The target is a ClpS core domain-containing adaptor protein from flowering plants: MAMPIAGLGKGGGVLDKPVIEKTTPGRESEFDLRKSRKLSPPFRVMLHNDNYNKREYVVQVLMKVIPGMTLDNAVNIMQEAHYNGLSMVIVCGQSDAEEHCTQLRGNGLLSTIEPASGGC

The starting design is an antibody Fv, comprising a heavy chain (HC) and a light chain (LC): VH: EVQLQQSGAELVKPGASVKLSCTASGFTFKYPEIHWVKQRPEQGLEWIGRIDPEFGSTKYDPKFQGKATITADTSSNSAYLQLSSLTSEDTAVYYCSRVEAAPRLYYWGQGTLVTVSA VL: DIQMTQSPSSLSASLGGKVTITCKASQDILSFLAWYQHKPGKGPRLLIHYDGRLQPGIPSRFSGSGSGRDYSFSISNLEPEDIATYYCLQFKTLLTFGGGTKLEIK

Computed backbone of the complex, before any changes:
């Protein structure tokens, strides 16, 4: 039974922060400048709400799996997933996003990835 | 209800290869990871590795690197364990298992006996 | 690689008694540990996960505790159906089973 809890209207601060990497996707003339390893397009690693895991466990897994994850950020991510059904964990290159997603799933969390491209 | 059905017993010769299958049924695509575990009578349980079928990402215990290859086919909801260059040490029951909520191997197949005999 | 040392390897006890099994990890595993029961002809059964919580349907006479590198598992009021091999599993980094403990009941 899925029950909507609250809308997303108050969470806009994180969504307003641009990714400042200055990456220019898709330009052939930029291949020499960015090296092939830097052509990984950015992906969002997403955490979905689940009804099986305790909140404390979700926080501990985020801190275990995601580099640089702080307690405060992990709690915020867990709470957003709980109340909104979905939360963004980190933005990173596709290879890293797939690995993080696999590790979150391996620890019993519901995770997906999606492209982060598509403008501001 | 999730069920894991494994392929039947195998009798194989040393030096050959074998490919075992594990097919999930039920509503399972929220936790796609499939793990393989070896059980020899005197050695207990040994984790072999796992695959994330969506990304094809695998991890193996170093002891099985080069011995085991795990693959998956999401369209048939199946995972496979291939064992190469078989020796008598590969005689064992092989289990597939799937993660439930939390990183627990909760769903298990019935096991597949592989006997390596000349 | 994280190594798990499980003790004892075998154990015999009387009905109604209590047994304790230990697992020691080669490094801090931050309570990322689970306990399994394995009977011949079936896949292992998860008894206790992560924070000592029993799986639904597992009797309260099963318990687990520990932290850091040192973990223990106990069964009180032993019953005939408890005859099995028991394993710990660490899941902090990859997965490693302990060597197992065969339990017999007189």
């Amino acid at each position: 039974m899925a029950m909507p809890i609250a809308g997303l209207g108050k969470g806009g601060g994180v969504l307003d922060k641009p990714v400042i990497e200055k990456t220019t996707p898709g330009r052939e003339s930029e291949f020499d400048l960015r090296k092939s390893r830097k052509l990984s397009p950015p992906f969002r690693v997403m955490l979905h709400n689940d009804n099986y895991n305790k909140r404390e466990y979700v926080v501990q897994v985020l801190m275990k799996v995601i580099p640089g994850m702080t307690l405060d950020n992990a709690v915020n991510i867990m709470q957003e997933a709980h109340y909104n059904g979905l939360s963004m964990v980190i933005v990173c290159g596709q290879s890293d996003a797939e690995e993080h997603c696999t590790q979150l799933r391996g620890n019993g969390l519901l995770s997906t990835i999606e492209p982060a491209s598509g403008g501001c | 209800e999730v069920q894991l059905q494994q392929s039947g017993a195998e009798l194989v010769k040393p030096g050959a290869s074998v490919k075992l299958s594990c097919t999930a049924s039920g509503f399972t695509f929220k936790y796609p990871e499939i793990h393989w575990v070896k059980q020899r009578p005197e050695q207990g349980l040994e984790w072999i590795g796992r695959i994330d079928p969506e990304f094809g990402s695998t991890k193996y215990d170093p002891k099985f690197q080069g011995k085991a290859t795990i693959t998956a086919d999401t369209s048939s909801n199946s995972a496979y364990l291939q064992l190469s260059s078989l020796t008598s040490e590969d005689t064992a029951v092989y289990y597939c298992s799937r993660v439930e909520a939390a990183p627990r191997l909760y769903y298990w197949g019935q096991g597949t006996l592989v006997t390596v005999s000349a | 690689d994280i190594q798990m040392t499980q003790s004892p390897s075998s154990l015999s006890a009387s009905l109604g008694g209590k047994v304790t099994i230990t697992c020691k990890a080669s490094q801090d595993i931050l309570s990322f540990l689970a306990w399994y029961q394995h009977k011949p002809g079936k896949g292992p059964r998860l008894l206790i996960h992560y924070d000592g919580r029993l799986q639904p349907g597992i009797p309260s006479r099963f318990s687990g505790s520990g932290s850091g590198r040192d973990y223990s598992f106990s069964i009180s009021n032993l019953e005939p159906e408890d005859i099995a091999t028991y394993y710990c599993l660490q899941f902090k980094t990859l997965l490693t089973f302990g060597g197992g403990t065969k339990l017999e009941i007189k």

Numbering is sequential along each chain, and residues without a chain label belong to the target. The site spans a helical face carrying E98, T102 and R105, a second carrying Y57 and K64, and loop residues including Y52, K54 and L110. All structures and outcomes here are computed predictions rather than measurements.

The first mutant combines HC F55Y, A101I and A102N. In CDR-H2, HC F55 rests against E98, C101, R105 and I113, while in CDR-H3, HC A101 meets Y52 and HC A102 grazes N53 and G108. Per the modelling, the swaps appear to compromise binding. No reliable pose emerges, though all three add bulk where room may be limited.

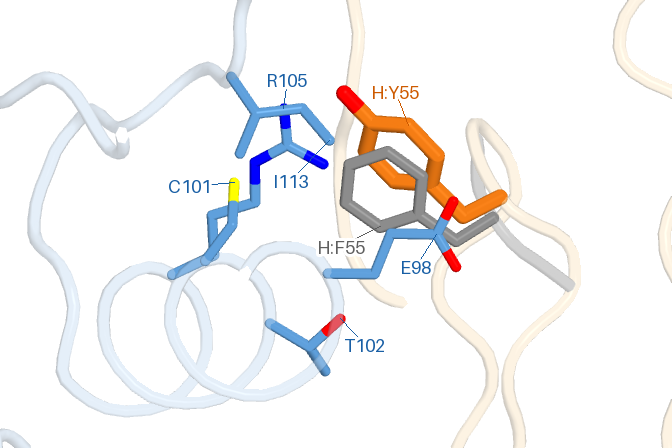
HC F55Y overlaid on the earlier pose near E98, C101, R105 and I113, with the old side chain gray, the new orange and the target blue. Dashes in these pictures mark polar contacts in a single prediction; the text follows the consensus of the predictions, so the two can differ.

Next, HC Y31F, F55R and A101L alter the CDR-H1 tyrosine lying against G108 and L110, along with the same phenylalanine and alanine. In silico, they should lower affinity. The complex is uncertain, but arginine may be unwelcome beside the positive R105.

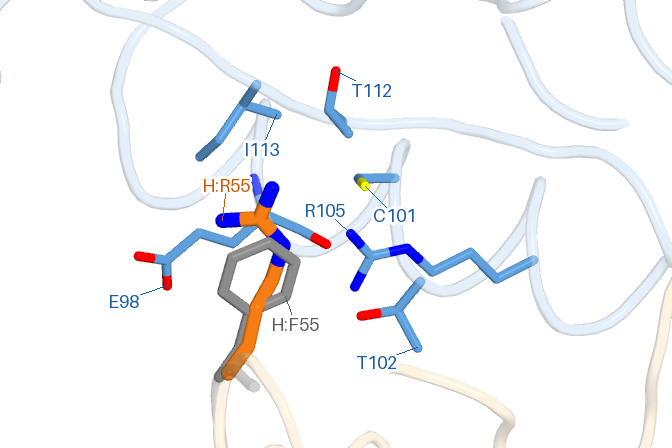
HC F55R overlaid on the earlier pose near E98, R105 and I113.

HC K30W and E33L replace two charged CDR-H1 residues, the lysine touching L110 and the glutamate brushing T102 and G106. Predicted binding strength is far higher than for the start, and this mutant becomes the working design. HC W30 reaches L8 as well as L110, and HC L33 settles against T102, R105 and G106. HC Y31 also meets R105, and HC S57 hydrogen-bonds to E99. Nonpolar side chains probably cover these surfaces at a smaller cost in shedding water, although neither swap is tested alone.

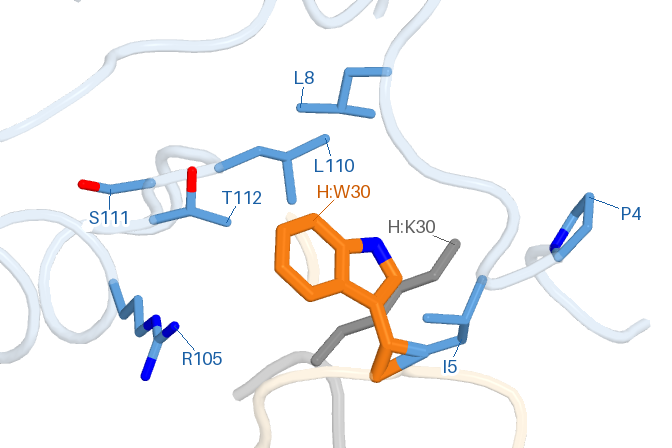
HC K30W with L8, R105 and L110.

HC F55H and P103Y, with LC Y50L, alter the CDR-H2 ring, a CDR-H3 proline against Y57 and N107, and a CDR-L2 tyrosine against Y57. With these swaps, the modelled interaction is severely undermined. No dependable pose remains, perhaps because both chains' contacts with Y57 are disturbed at once.

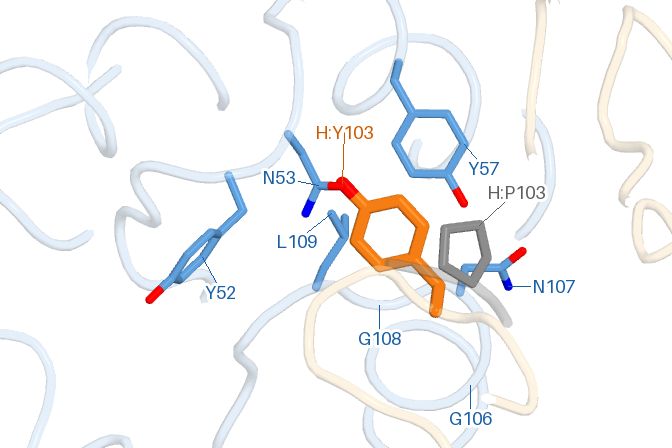
HC P103Y overlaid on the earlier pose near Y57 and N107.

HC W30I and R50K change the tryptophan against L8 and L110 and a CDR-H2 arginine salt-bridged to E99. Introducing them is expected to lower binding sharply. The pose is unresolved, but isoleucine offers less surface, and lysine may not reproduce arginine's reach.

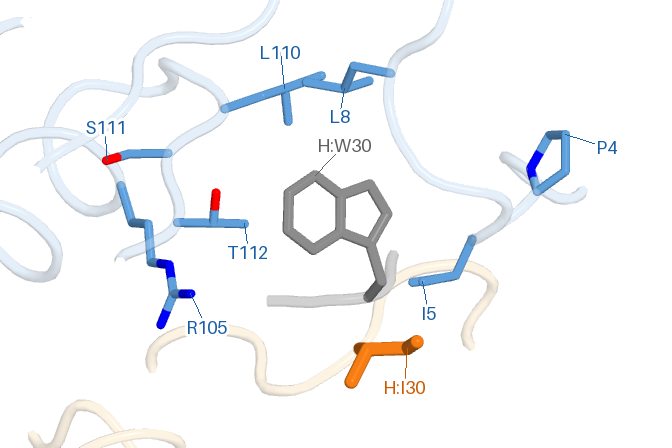
HC W30I overlaid on the earlier pose near L8 and L110.

HC L33G, with LC F32L and Y50N, trims three side chains. HC L33 covers T102, R105 and G106, LC F32 in CDR-L1 spans Y57, Q60, V61 and K64, and LC Y50 adjoins Y57. By prediction, the swaps appear to weaken binding. The glycine makes no lasting contact, and LC L32 retains only Y57 and K64. LC N50 still touches Y57 and HC A102 picks up Y52, but the lost packing probably counts for more.

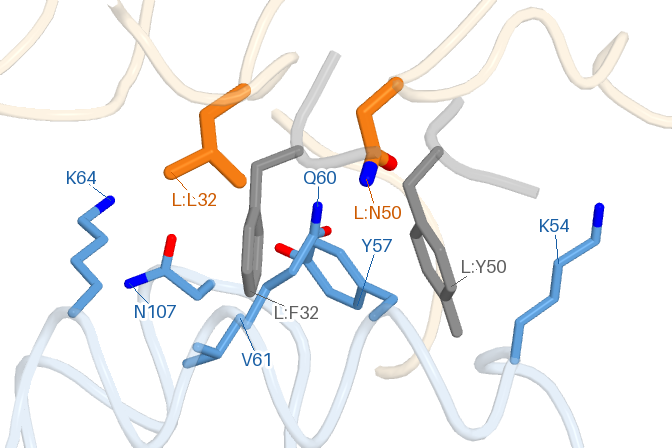
LC F32L and Y50N with Y57, Q60, V61 and K64.

LC Y50F removes the hydroxyl from that neighbour of Y57, while LC F91L changes a CDR-L3 residue whose backbone hydrogen-bonds to K64. In silico, the pair should reduce affinity. The pose shifts, with LC F50 touching Y57 and Q60, LC L91 keeping the K64 bond, and HC A102 gaining a backbone bond to G108. HC Y31 leaves R105, but the contacts do not clearly explain the decline.

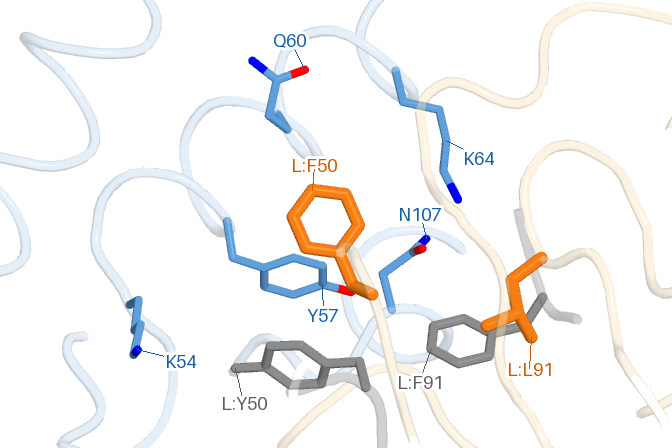
LC Y50F and F91L with Y57, Q60 and K64.

HC E54D, F55K and E100A shorten an acid paired with R105, replace the adjacent ring, and trim a glutamate that skims G108. Computed binding strength is far below that of the working design. With no trustworthy pose, one can only suspect that lysine fills the ring's place poorly and brings positive charge near R105.

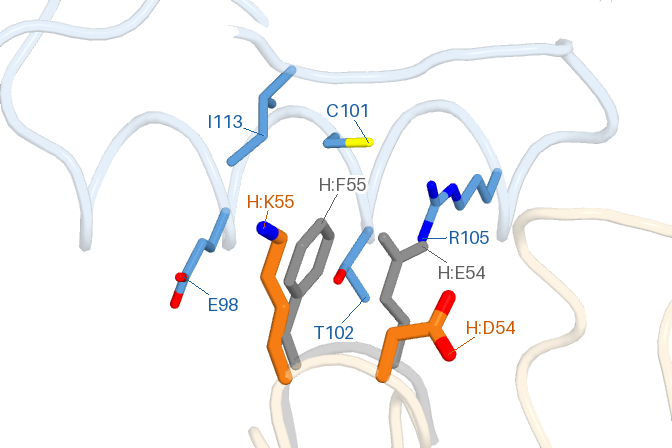
HC F55K and E54D overlaid on the earlier pose near E98, R105 and I113.

HC F55I accompanies LC Y50L and R53H, replacing two packing rings and an arginine bonded to the backbone of Y52. Owing to these swaps, the predicted interaction is greatly weakened. The binder cannot be placed reliably, hinting that branched hydrocarbons may not substitute for flat rings here.

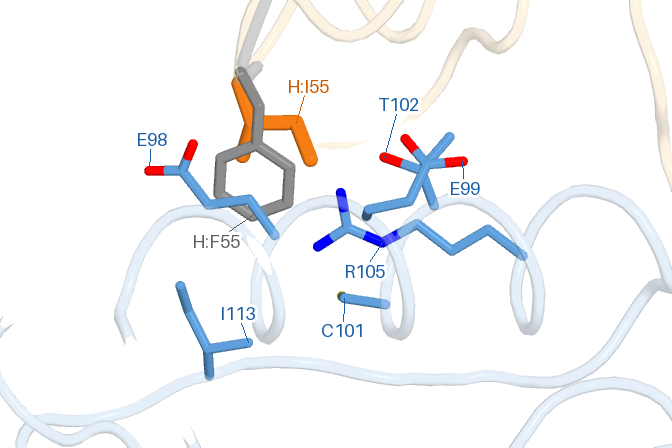
HC F55I overlaid on the earlier pose near C101, R105 and I113.

HC L33I and D52E, with LC K92Q, alter the leucine over T102, R105 and G106, an aspartate that hydrogen-bonds to T102 and pairs with R105, and a lysine whose backbone binds K64. Introducing them is predicted to lower binding markedly. No firm pose results. Lengthening the aspartate could misalign its polar contacts, even with the charge preserved.

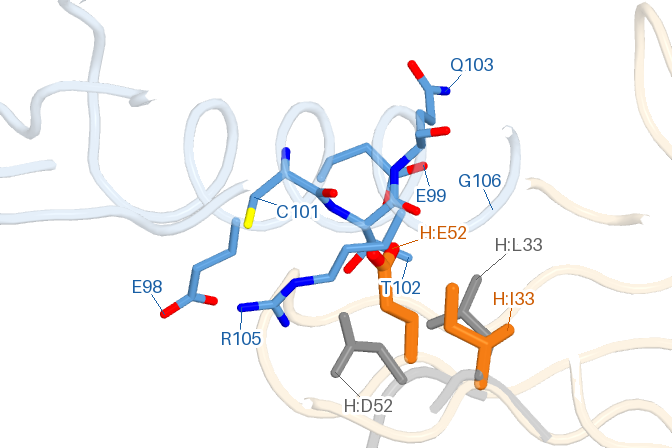
HC D52E and L33I overlaid on the earlier pose near T102, R105 and G106.

HC T28D and F55E, with LC L30F, change a threonine without stable contact, the CDR-H2 ring, and a leucine just reaching Q60. Per the calculations, they appear to compromise binding badly. The pose is again uncertain, though glutamate would put negative charge near E98 and the nonpolar I113.

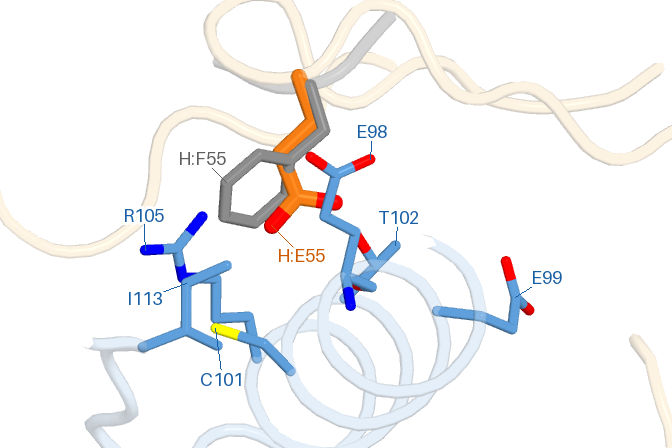
HC F55E overlaid on the earlier pose near E98, R105 and I113.

HC F29H and V99S replace a phenylalanine that makes no consistent contact and a valine grazing R105 and G106. In silico, affinity should be about unchanged, and the working design stands. HC H29 stays clear of the target, HC S99 brushes R105, and HC W30 picks up H48. Both swapped positions seem peripheral.

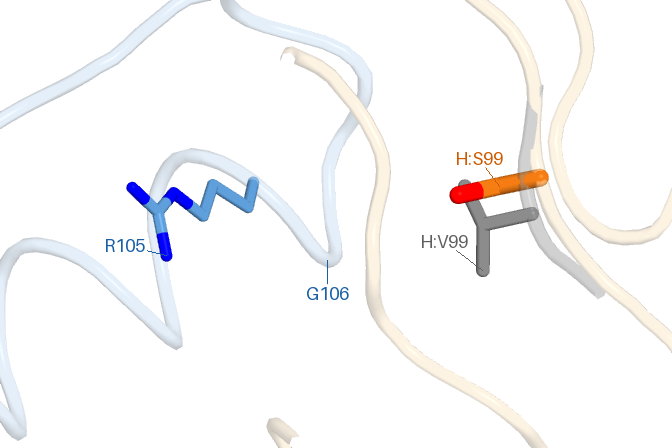
HC V99S with R105 and G106.

HC F29L, L33P and E54H revisit that phenylalanine, the leucine over T102, R105 and G106, and the glutamate paired with R105. Predicted binding strength is roughly level with the working design, which is retained. HC L29 brushes I5 and G9, and HC P33 still covers R105 and G106. HC H54 gives up the salt bridge, HC F55 leaves R105, and HC S57 loses E99. New contacts may compensate, as HC V99 meets G106 and LC R53 pairs with E56.

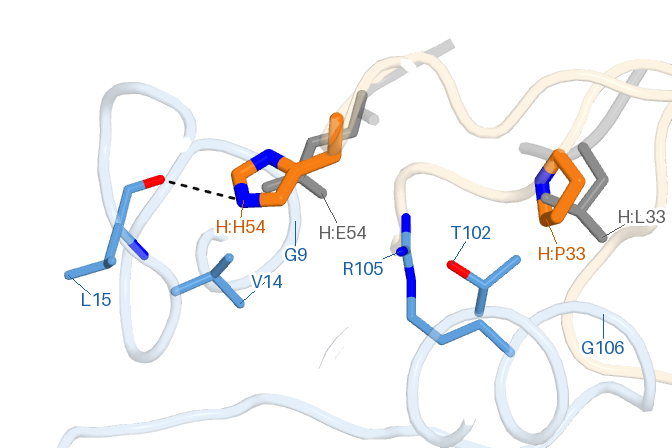
HC L33P and E54H with T102, R105 and G106.

HC W30M, S57R and A101G change the tryptophan against L8 and L110, the CDR-H2 serine bonded to E99, and the alanine against Y52. With these swaps, the modelled interaction is reinforced, giving a new working design. In a shifted pose, HC R57 hydrogen-bonds to S95, forms salt bridges with E98 and E99, and lies along T102. HC M30 keeps only L110, and HC G101 barely reaches the target. HC P32 now meets R105 as HC Y31 leaves it, while HC L33 loses T102 and HC R50 loses E99. A long cation on this acidic patch plausibly outweighs the losses, though its effect is not isolated.

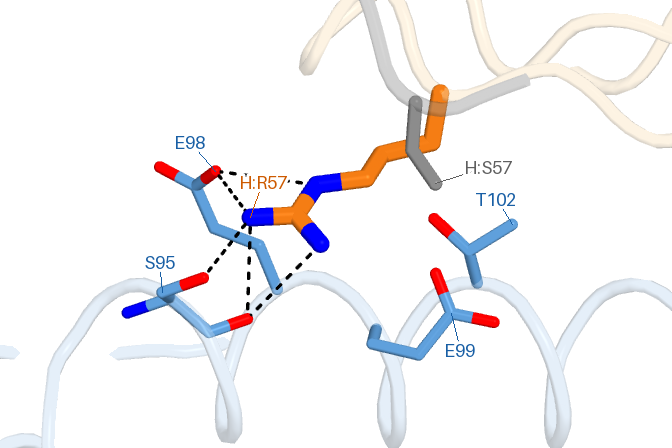
HC S57R with S95, E98, E99 and T102.

HC P32Y, with LC L30G and K92N, replaces the proline against R105, the leucine near Q60, and the lysine whose backbone binds K64. Introducing them is expected to raise binding, and all three are carried forward. Neither HC Y32 nor LC G30 holds a contact, while LC N92 preserves the backbone bond. HC Y31 moves from L110 to T112 and HC L33 packs against G106, but HC M30 loses L110 and LC F32 loses K64. These contacts leave the gain unexplained, although removing a positive charge near K64 may help.

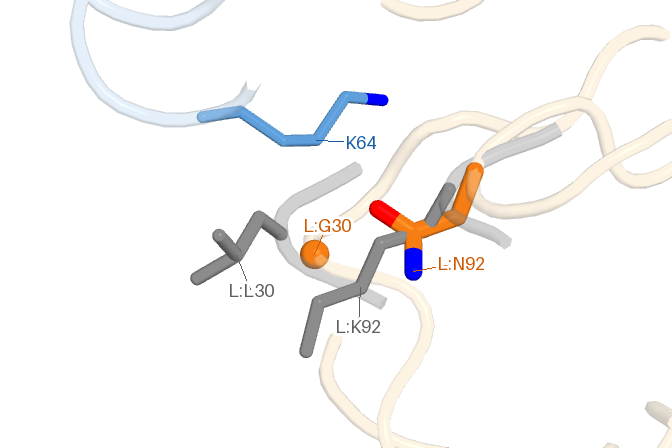
LC K92N and L30G with K64.

LC S31N and F91E alter a serine without persistent contact and a phenylalanine that now only grazes Y57. By prediction, they appear to impair binding. LC N31 remains out of contact, and LC E91 makes a backbone bond to K64. That bond needs no particular side chain, and the lost ring may have supported the surrounding loops.

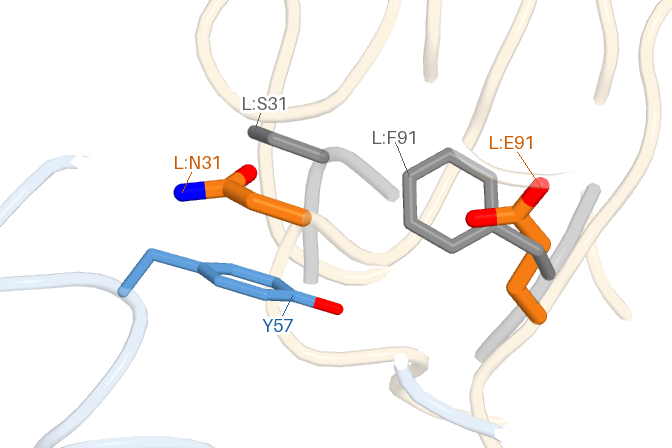
LC F91E and S31N with Y57.

The best design overall is predicted to bind far more strongly than the start, with a confidently modelled interface. It carries HC K30M, P32Y, E33L, S57R and A101G, together with LC L30G and K92N: VH: EVQLQQSGAELVKPGASVKLSCTASGFTFMYYLIHWVKQRPEQGLEWIGRIDPEFGRTKYDPKFQGKATITADTSSNSAYLQLSSLTSEDTAVYYCSRVEGAPRLYYWGQGTLVTVSA VL: DIQMTQSPSSLSASLGGKVTITCKASQDIGSFLAWYQHKPGKGPRLLIHYDGRLQPGIPSRFSGSGSGRDYSFSISNLEPEDIATYYCLQFNTLLTFGGGTKLEIK

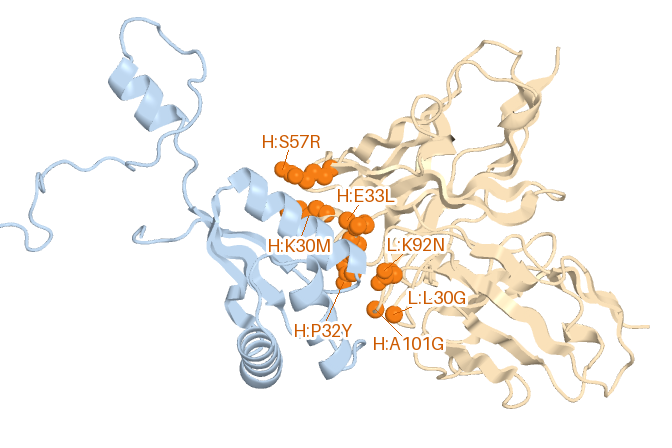
The final complex, with the target pale blue, the binder pale orange, and side chains that differ from the start as orange spheres.

For this target, the predictions favor a CDR-H2 that complements the helix from S95 to R105. That means arginine at HC 57 for E98 and E99, aspartate at HC 52 for T102 and R105, and phenylalanine at HC 55 against E98, C101 and I113. HC E54 also pairs with R105 but seems more replaceable. A compact nonpolar residue at HC 33 covers R105 and G106, and HC Y31 rests on T112. In CDR-H3, HC E100, A102 and P103 meet Y52, N53, Y57 and N107. The light chain supplies a ring at LC 32 for Y57, an acid at LC 51 for K54, and the backbone at LC 92 for K64.

The predictions discourage replacing HC F55, enlarging HC 101, lengthening HC D52, reducing HC 33 to glycine, or disturbing LC F32, Y50 and F91. Each of these was tried only alongside other swaps, so the cautions are inferences, best supported at HC 55, where every replacement accompanies weaker predicted binding.